Our target is a transcriptional regulator of the TraR/DksA family, from Gammaproteobacteria: MVDRLDKLLTLKEELSARIAKINTELHNRRTSGKFSEQVVDRQNDDVLLNLKSEAEQELEQINHALTKIENSVYGICEKCHGKISSERLDAIPFAANCRNCFE

We start from this 92-residue minibinder: SKTYDLFKEGMKGLINQLPTEKMRKEFIKAARKILKKNGFSEKEIDIAEEQIRSVFFGDDDKSDVSPDFRRRFMYSYLDLMDAAEEIIKKHQ

Backbone model:
């Protein structure tokens, strides 16, 4: 339990920092840009925007998992109310559903 | 995942801007330093280098990598992008 809380808090900190770095870079690219519209530049922007979106979704899930810890329901599947396996929580500490209900 | 696929296509784009073996060796060296700074183990760094090199040959990487590795590797993209751009500037 304490291990999972520490892991979630560490992940939250890391994701928040990565979102901030991505936002700074995207801002710099937008405000500095009078360079050519090369395919690589657009490709880089697409990767960064998708990384930001994924990090924001994970951060939301982490915050939700932290709330479940506060409410003493961490590790309980939100669809079937069964236990989420230890292996799944080791891989994805913020998982809200068991593997059978995840889709 | 979709995002990891975009990450891999982005990596291909970066590497394609590095046409010489010298520039590509510099990129690998920089990438290893970036990954070490970002907390990857030496074994994980070797796997990441293998994946970067597979882009040079067009092969799919056969390594079975964990979702956690993929996630952490993707988040290094910003640093890898900056490294490629610096190498390009040095060789212009």
């Amino acid at each position: 339990m304490v291990d999972r809380l520490d892991k979630l808090l560490t992940l939250k900190e890391e994701l928040s920092a990565r979102i901030a770095k991505i936002n700074t870079e995207l801002h710099n690219r937008r405000t500095s840009g009078k360079f050519s519209e090369q395919v690589v530049d657009r490709q880089n922007d697409d990767v960064l925007l998708n990384l930001k979106s994924e990090a924001e979704q994970e951060l939301e899930q982490i915050n939700h998992a932290l709330t479940k810890i506060e409410n003493s329901v961490y590790g309980i599947c939100e669809k079937c109310h069964g236990k989420i396996s230890s292996e799944r929580l080791d891989a994805i500490p913020f998982a809200a559903n068991c593997r059978n209900c995840f889709e | 995942s979709k995002t990891y696929d975009l990450f891999k296509e982005g990596m291909k784009g970066l590497i394609n801007q590095l046409p010489t073996e010298k520039m590509r060796k510099e990129f690998i060296k920089a990438a290893r330093k970036i990954l070490k700074k970002n907390g990857f183990s030496e074994k994980e760094i070797d796997i990441a280098e293998e994946q970067i090199r597979s882009v040079f040959f067009g092969d799919d990487d056969k390594s079975d990598v964990s979702p956690d590795f993929r996630r952490r590797f993707m988040y290094s993209y910003l640093d890898l992008m900056d490294a490629a751009e610096e190498i390009i500037k040095k060789h212009q």

The site is largely helical, with the target's hydrophobic V47, L48 and L51 bordered by polar and charged residues such as R18, K21, E25, N44 and E54. The binder lays its fourth helix across this surface, using M74, Y75, Y77, L78 and M81, while its first helix runs alongside. Every structure and binding effect we discuss comes from computational prediction, not from measurement.

We begin with two substitutions in the binder's fourth helix, R71Q and Y77K. R71 grazes the target's L11 and E58, while Y77 hydrogen-bonds to target N44 and rests against V47 and L51. Predicted binding is far weaker, and no reliable pose emerges. Trading an aromatic ring for a charge beside hydrophobic residues is a plausible cause, but we cannot separate the two changes.

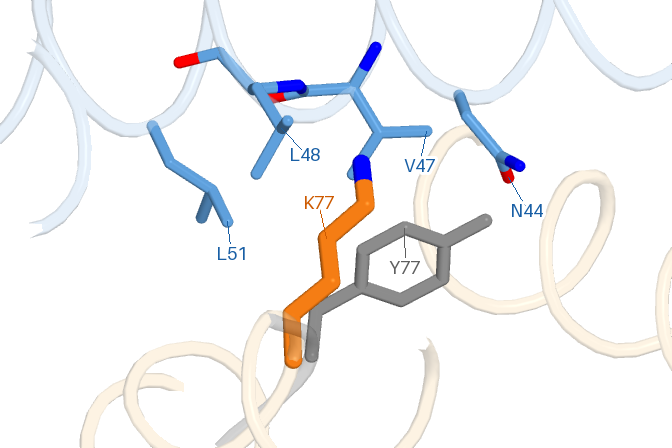
Y77K is laid onto the earlier design's pose, with the old side chain gray, the new one orange, and target residues N44, V47, L48 and L51 blue. Only one of the repeated predictions is pictured each time, with dashes for its possible hydrogen bonds; a bond that most other predictions lack is treated as absent in the text.

Back on the starting design, M81R replaces a methionine that lies against target E25, N44 and L48. This is expected to reduce affinity. The arginine forms a salt bridge with E25, but gives up the other two contacts and comes close to target R29. Lost packing and repulsion probably outweigh the new charge pair.

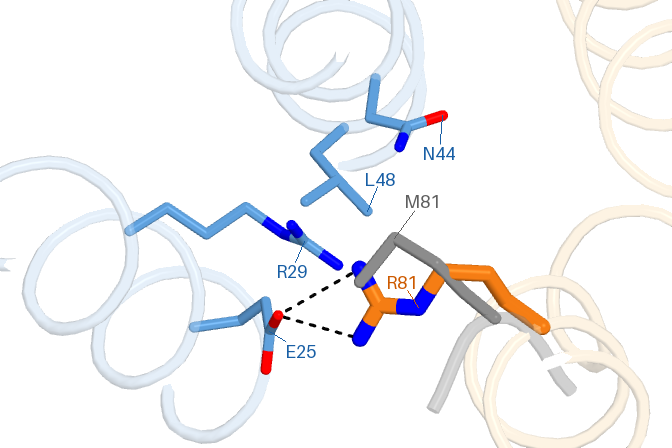
M81R is shown with target E25, R29, N44 and L48.

In the first helix, G10S adds a side chain where glycine just brushes target Q43 and V47. The variant is predicted to bind far more weakly and cannot be placed with confidence. The likely explanation is that even serine needs more room than this spot offers.

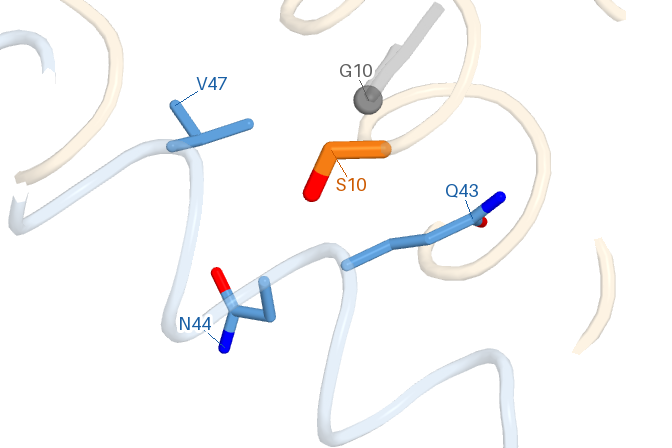
G10S appears beside target Q43, N44 and V47.

One turn away, F7S changes a phenylalanine that only skims target V47. The step is predicted to be harmful. Serine skims V47 too, but the binder's Y77 loses packing on target N44, and its L78 on target E25 and L48. The ring may support the fourth helix from within the binder.

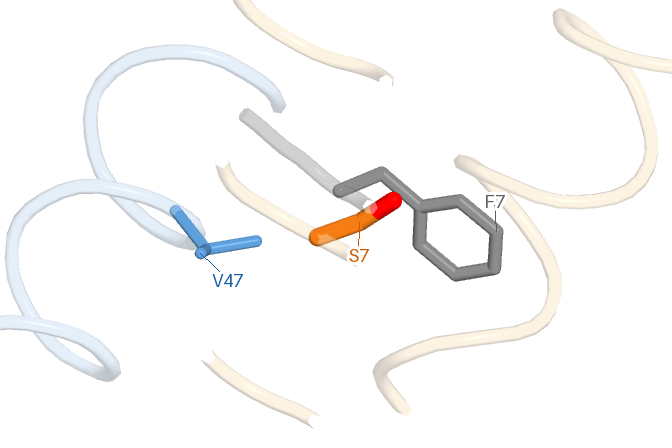
F7S is drawn with target V47.

S76L alters a fourth-helix serine that has no stable contact with the target. Predicted binding is stronger, and we carry this forward as the best design so far. The leucine only grazes target R18, so contacts hardly explain the gain. Perhaps leucine, which favors helices more than serine does, steadies this segment.

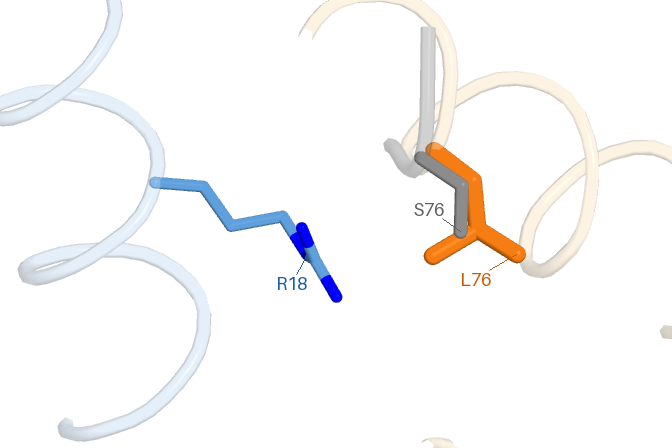
S76L is shown near target R18.

With L76 in place, P67F replaces a proline near the start of the fourth helix, also without a stable target contact. The substitution is predicted to be harmless but no help, and we do not keep it. The phenylalanine reaches I92 in a target loop, a contact that seems insufficient by itself.

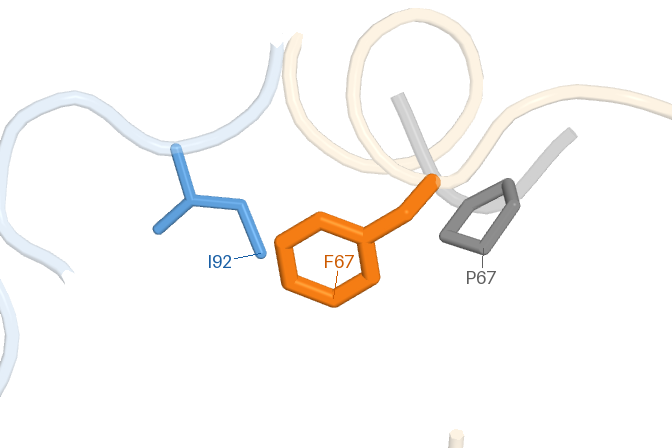
P67F appears with target I92.

The next step combines R71V and L78R. In the best design so far, R71 forms a salt bridge with target E58, and L78 nestles against target K21, E25 and L48. The pair is expected to reduce affinity sharply, and no dependable pose is found. Valine cannot make that salt bridge, and arginine would bring positive charge near K21, so either could be responsible.

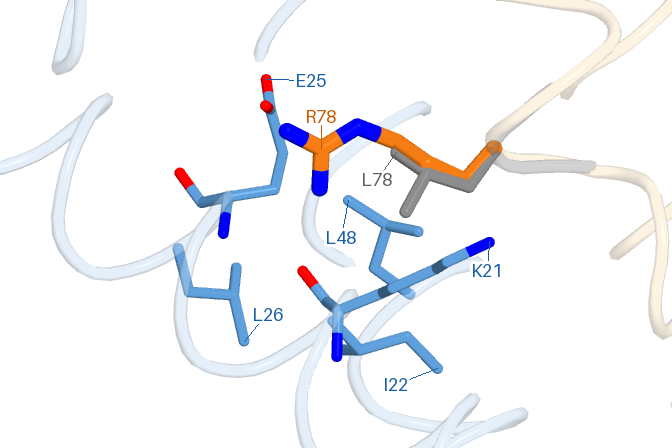
L78R is laid onto the earlier design's pose, among target K21, I22, E25, L26 and L48.

Now take V65A with M81L. V65 has no lasting target contact, while M81 touches target E25, N44 and L48. Predicted binding is about the same, and the pair is set aside. Leucine retains only the N44 contact, while the binder's Y75 gains a hydrogen bond to target E58 and its E85 a salt bridge to target R29. An aliphatic residue of similar size appears tolerable at position 81.

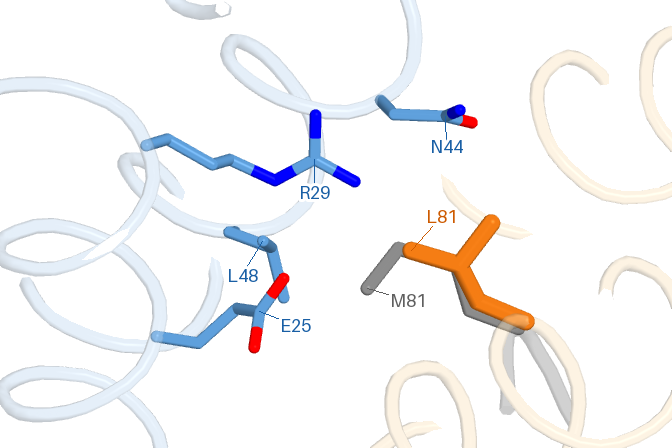
M81L is drawn with target E25, R29, N44 and L48.

L76Q revisits the leucine that grazes target R18. Expected affinity hardly moves, so L76 stays. Glutamine makes no stable target contact, which suggests that touching R18 from here matters little. Both residues suit a helix better than serine, consistent with an effect on the binder's own structure.

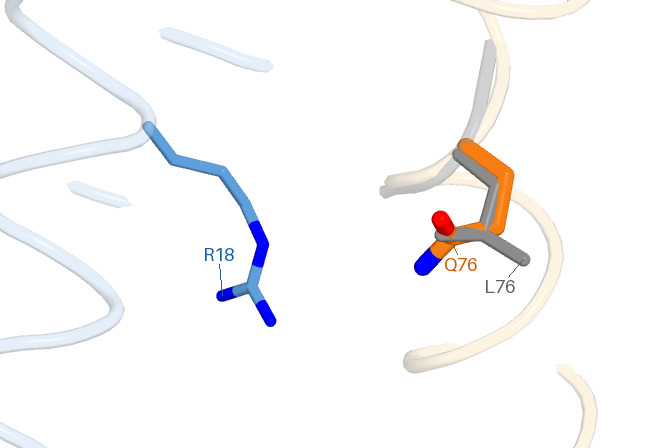
L76Q is shown near target R18.

M81F puts an aromatic ring where methionine meets target E25, N44 and L48. This design is predicted to bind more weakly. Phenylalanine keeps only N44, and the binder's Q17 loses contact with target V40. Since leucine also kept only N44, the ring's bulk and rigidity may be what separates the two.

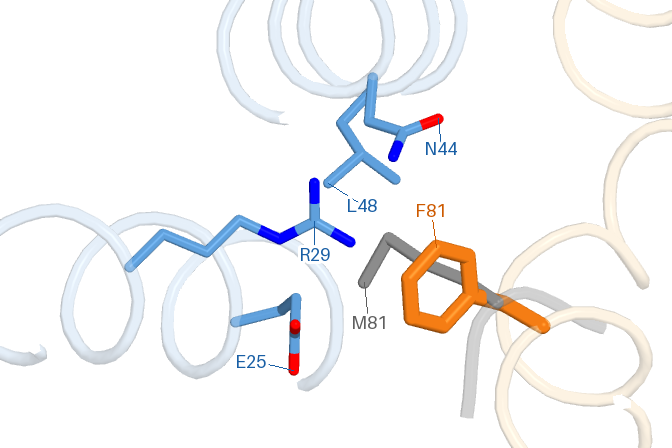
M81F appears among target E25, R29, N44 and L48.

In the first helix, E9Q removes the charge from a glutamate that now lightly touches target Q43. The change is predicted to be neutral and is not carried forward. Glutamine touches Q43 just as lightly, so the charge seems unimportant here.

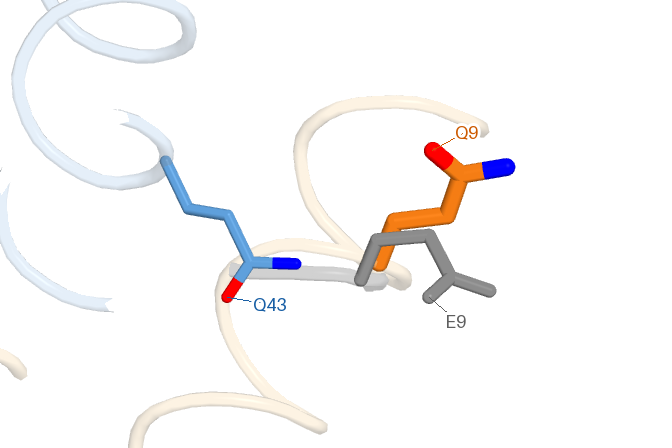
E9Q is drawn beside target Q43.

Further along, L14S shortens a leucine that brushes target N44. Predicted binding is weaker. Serine makes no stable target contact, and the effects spread: the binder's Q17 leaves target V40, its M81 leaves target E25, and its Y75 loses a hydrogen bond to the backbone of target A55. Like F7, L14 may help hold the binding helices in position.

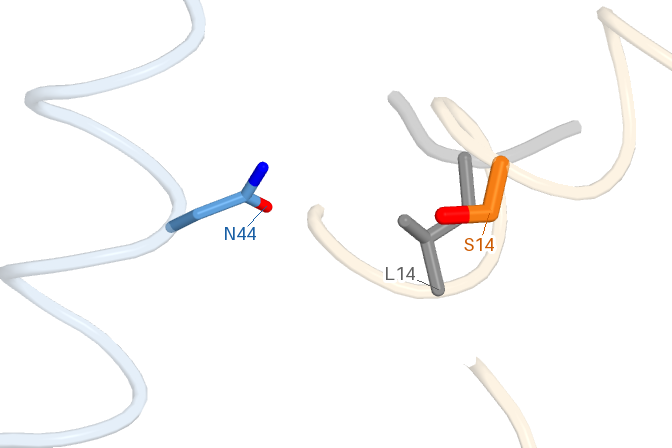
L14S is shown with target N44.

In the binder's second helix, N38L replaces an asparagine that hydrogen-bonds to target R18. The substitution is expected to reduce affinity. Leucine finds no stable contact, and the bond from binder Y75 to target A55 disappears again. A nonpolar side chain cannot accept arginine's hydrogen bond, which probably accounts for the cost.

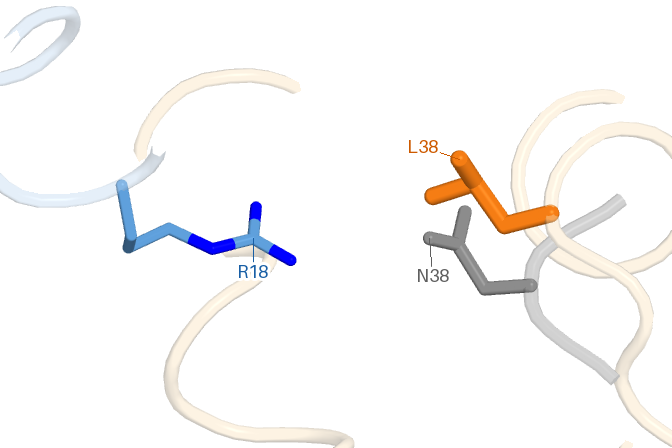
N38L appears near target R18.

G13K and E85D come together. G13 skims target V40 and Q43, while E85 has no steady partner in the best design so far. The combination is predicted to be harmful. Lysine settles against Q43, aspartate finds no partner, and binder Q17 loses its contact with V40. The long lysine may shift the first helix, though neither substitution is tested alone.

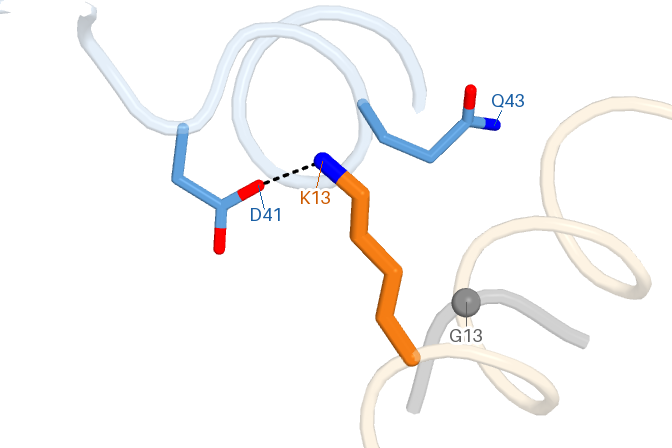
G13K is drawn with target D41 and Q43.

M81R returns, now alongside L76, again replacing the methionine against target E25, N44 and L48. Once more, predicted binding is weaker. Arginine pairs with E25 but sits near the like charge of target R29 and loses the methionine's packing, supporting our earlier reading.

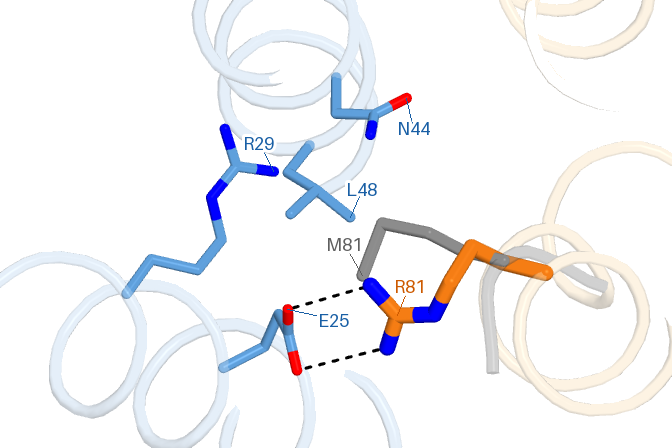
M81R is shown among target E25, R29, N44 and L48.

Y77W enlarges the aromatic residue that hydrogen-bonds to target N44 and lies on V47 and L51. The variant is predicted to bind far more weakly. Tryptophan keeps the packing and adds target L48, but the hydrogen bond to N44 is gone, as is that from binder Y75 to target A55. This spot appears to need tyrosine's particular size and hydroxyl more than extra hydrophobic surface.

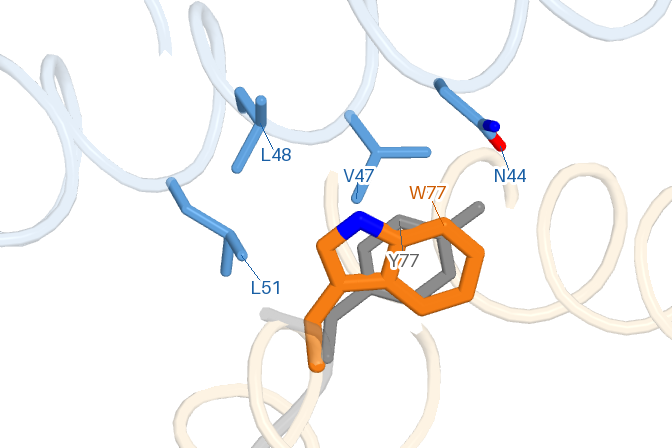
Y77W appears with target N44, V47, L48 and L51.

G10A adds a methyl group to the glycine that grazes target V47. A large loss of affinity is expected. Alanine presses against V47, the fourth helix's contacts shift, and binder Y75 loses its bond to target A55. With both serine and alanine faring so poorly, glycine probably permits a close approach that even small side chains obstruct.

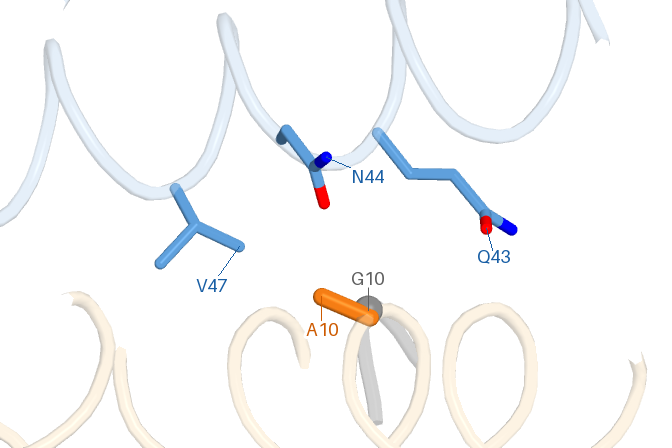
G10A is drawn beside target Q43, N44 and V47.

Now P67F is paired with D68N, at neighboring positions where neither original residue steadily touches the target. This design is predicted to bind far more tightly and becomes the best design so far. F67 rests on target I92 and N68 on target A91. Nearby, binder D64 gains packing on target R88, and binder K62 a backbone hydrogen bond with target R99. Since P67F alone changed little, D68N makes the difference, either by itself or together with the ring. Removing its charge may let this end of the helix settle against the target.

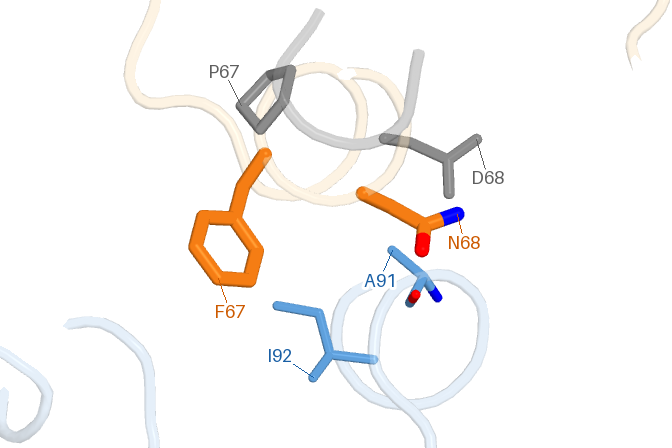
P67F and D68N are shown with target A91 and I92.

That is the best design overall, carrying P67F, D68N and S76L, with predicted binding far stronger than at the start and a confidently modelled interface: SKTYDLFKEGMKGLINQLPTEKMRKEFIKAARKILKKNGFSEKEIDIAEEQIRSVFFGDDDKSDVSFNFRRRFMYLYLDLMDAAEEIIKKHQ

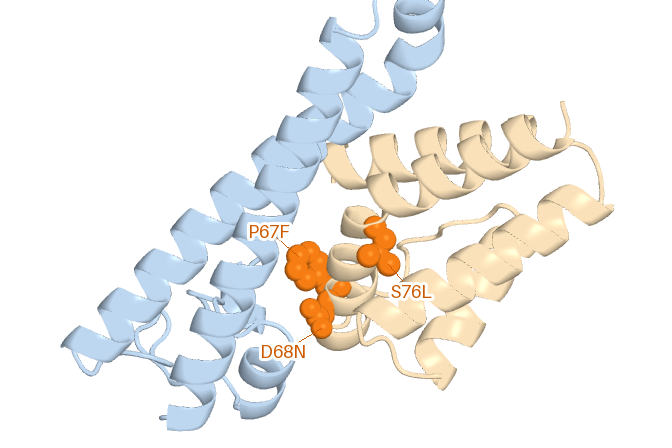
The whole final complex is shown with the target pale blue, the binder pale orange, and the side chains that differ from the start as orange spheres.

So what does this target want from a binder? The predictions favor a helix that covers target L48 and L51 with M74, Y75, Y77, L78 and M81. They favor tyrosine at 77, bonded to target N44, and a medium-sized nonpolar chain at 81, methionine or perhaps leucine. The hydrogen bond from binder Y75 to the target's A55 backbone looks worth protecting, since its loss repeatedly accompanies weaker predicted binding. In the first helix, they favor glycine at 10 and large hydrophobic residues at 7 and 14.

Around that center, the favored design offers polar partners: N38 for target R18, D79 for target R18 and K21, R71 for target E58, and D64 for target R88 and R99. It also extends toward target A91 and I92 with F67 and N68 together, and has a helix-friendly residue at 76.

The predictions argue against adding a side chain at binder position 10, shrinking 7 or 14 to serine, making 38 nonpolar, putting tryptophan at 77, or putting arginine or phenylalanine at 81. Positive charges at 77 and 78 are suspect too, though tested only in pairs. They favor preserving the close fit at the center and adding contacts at its edge.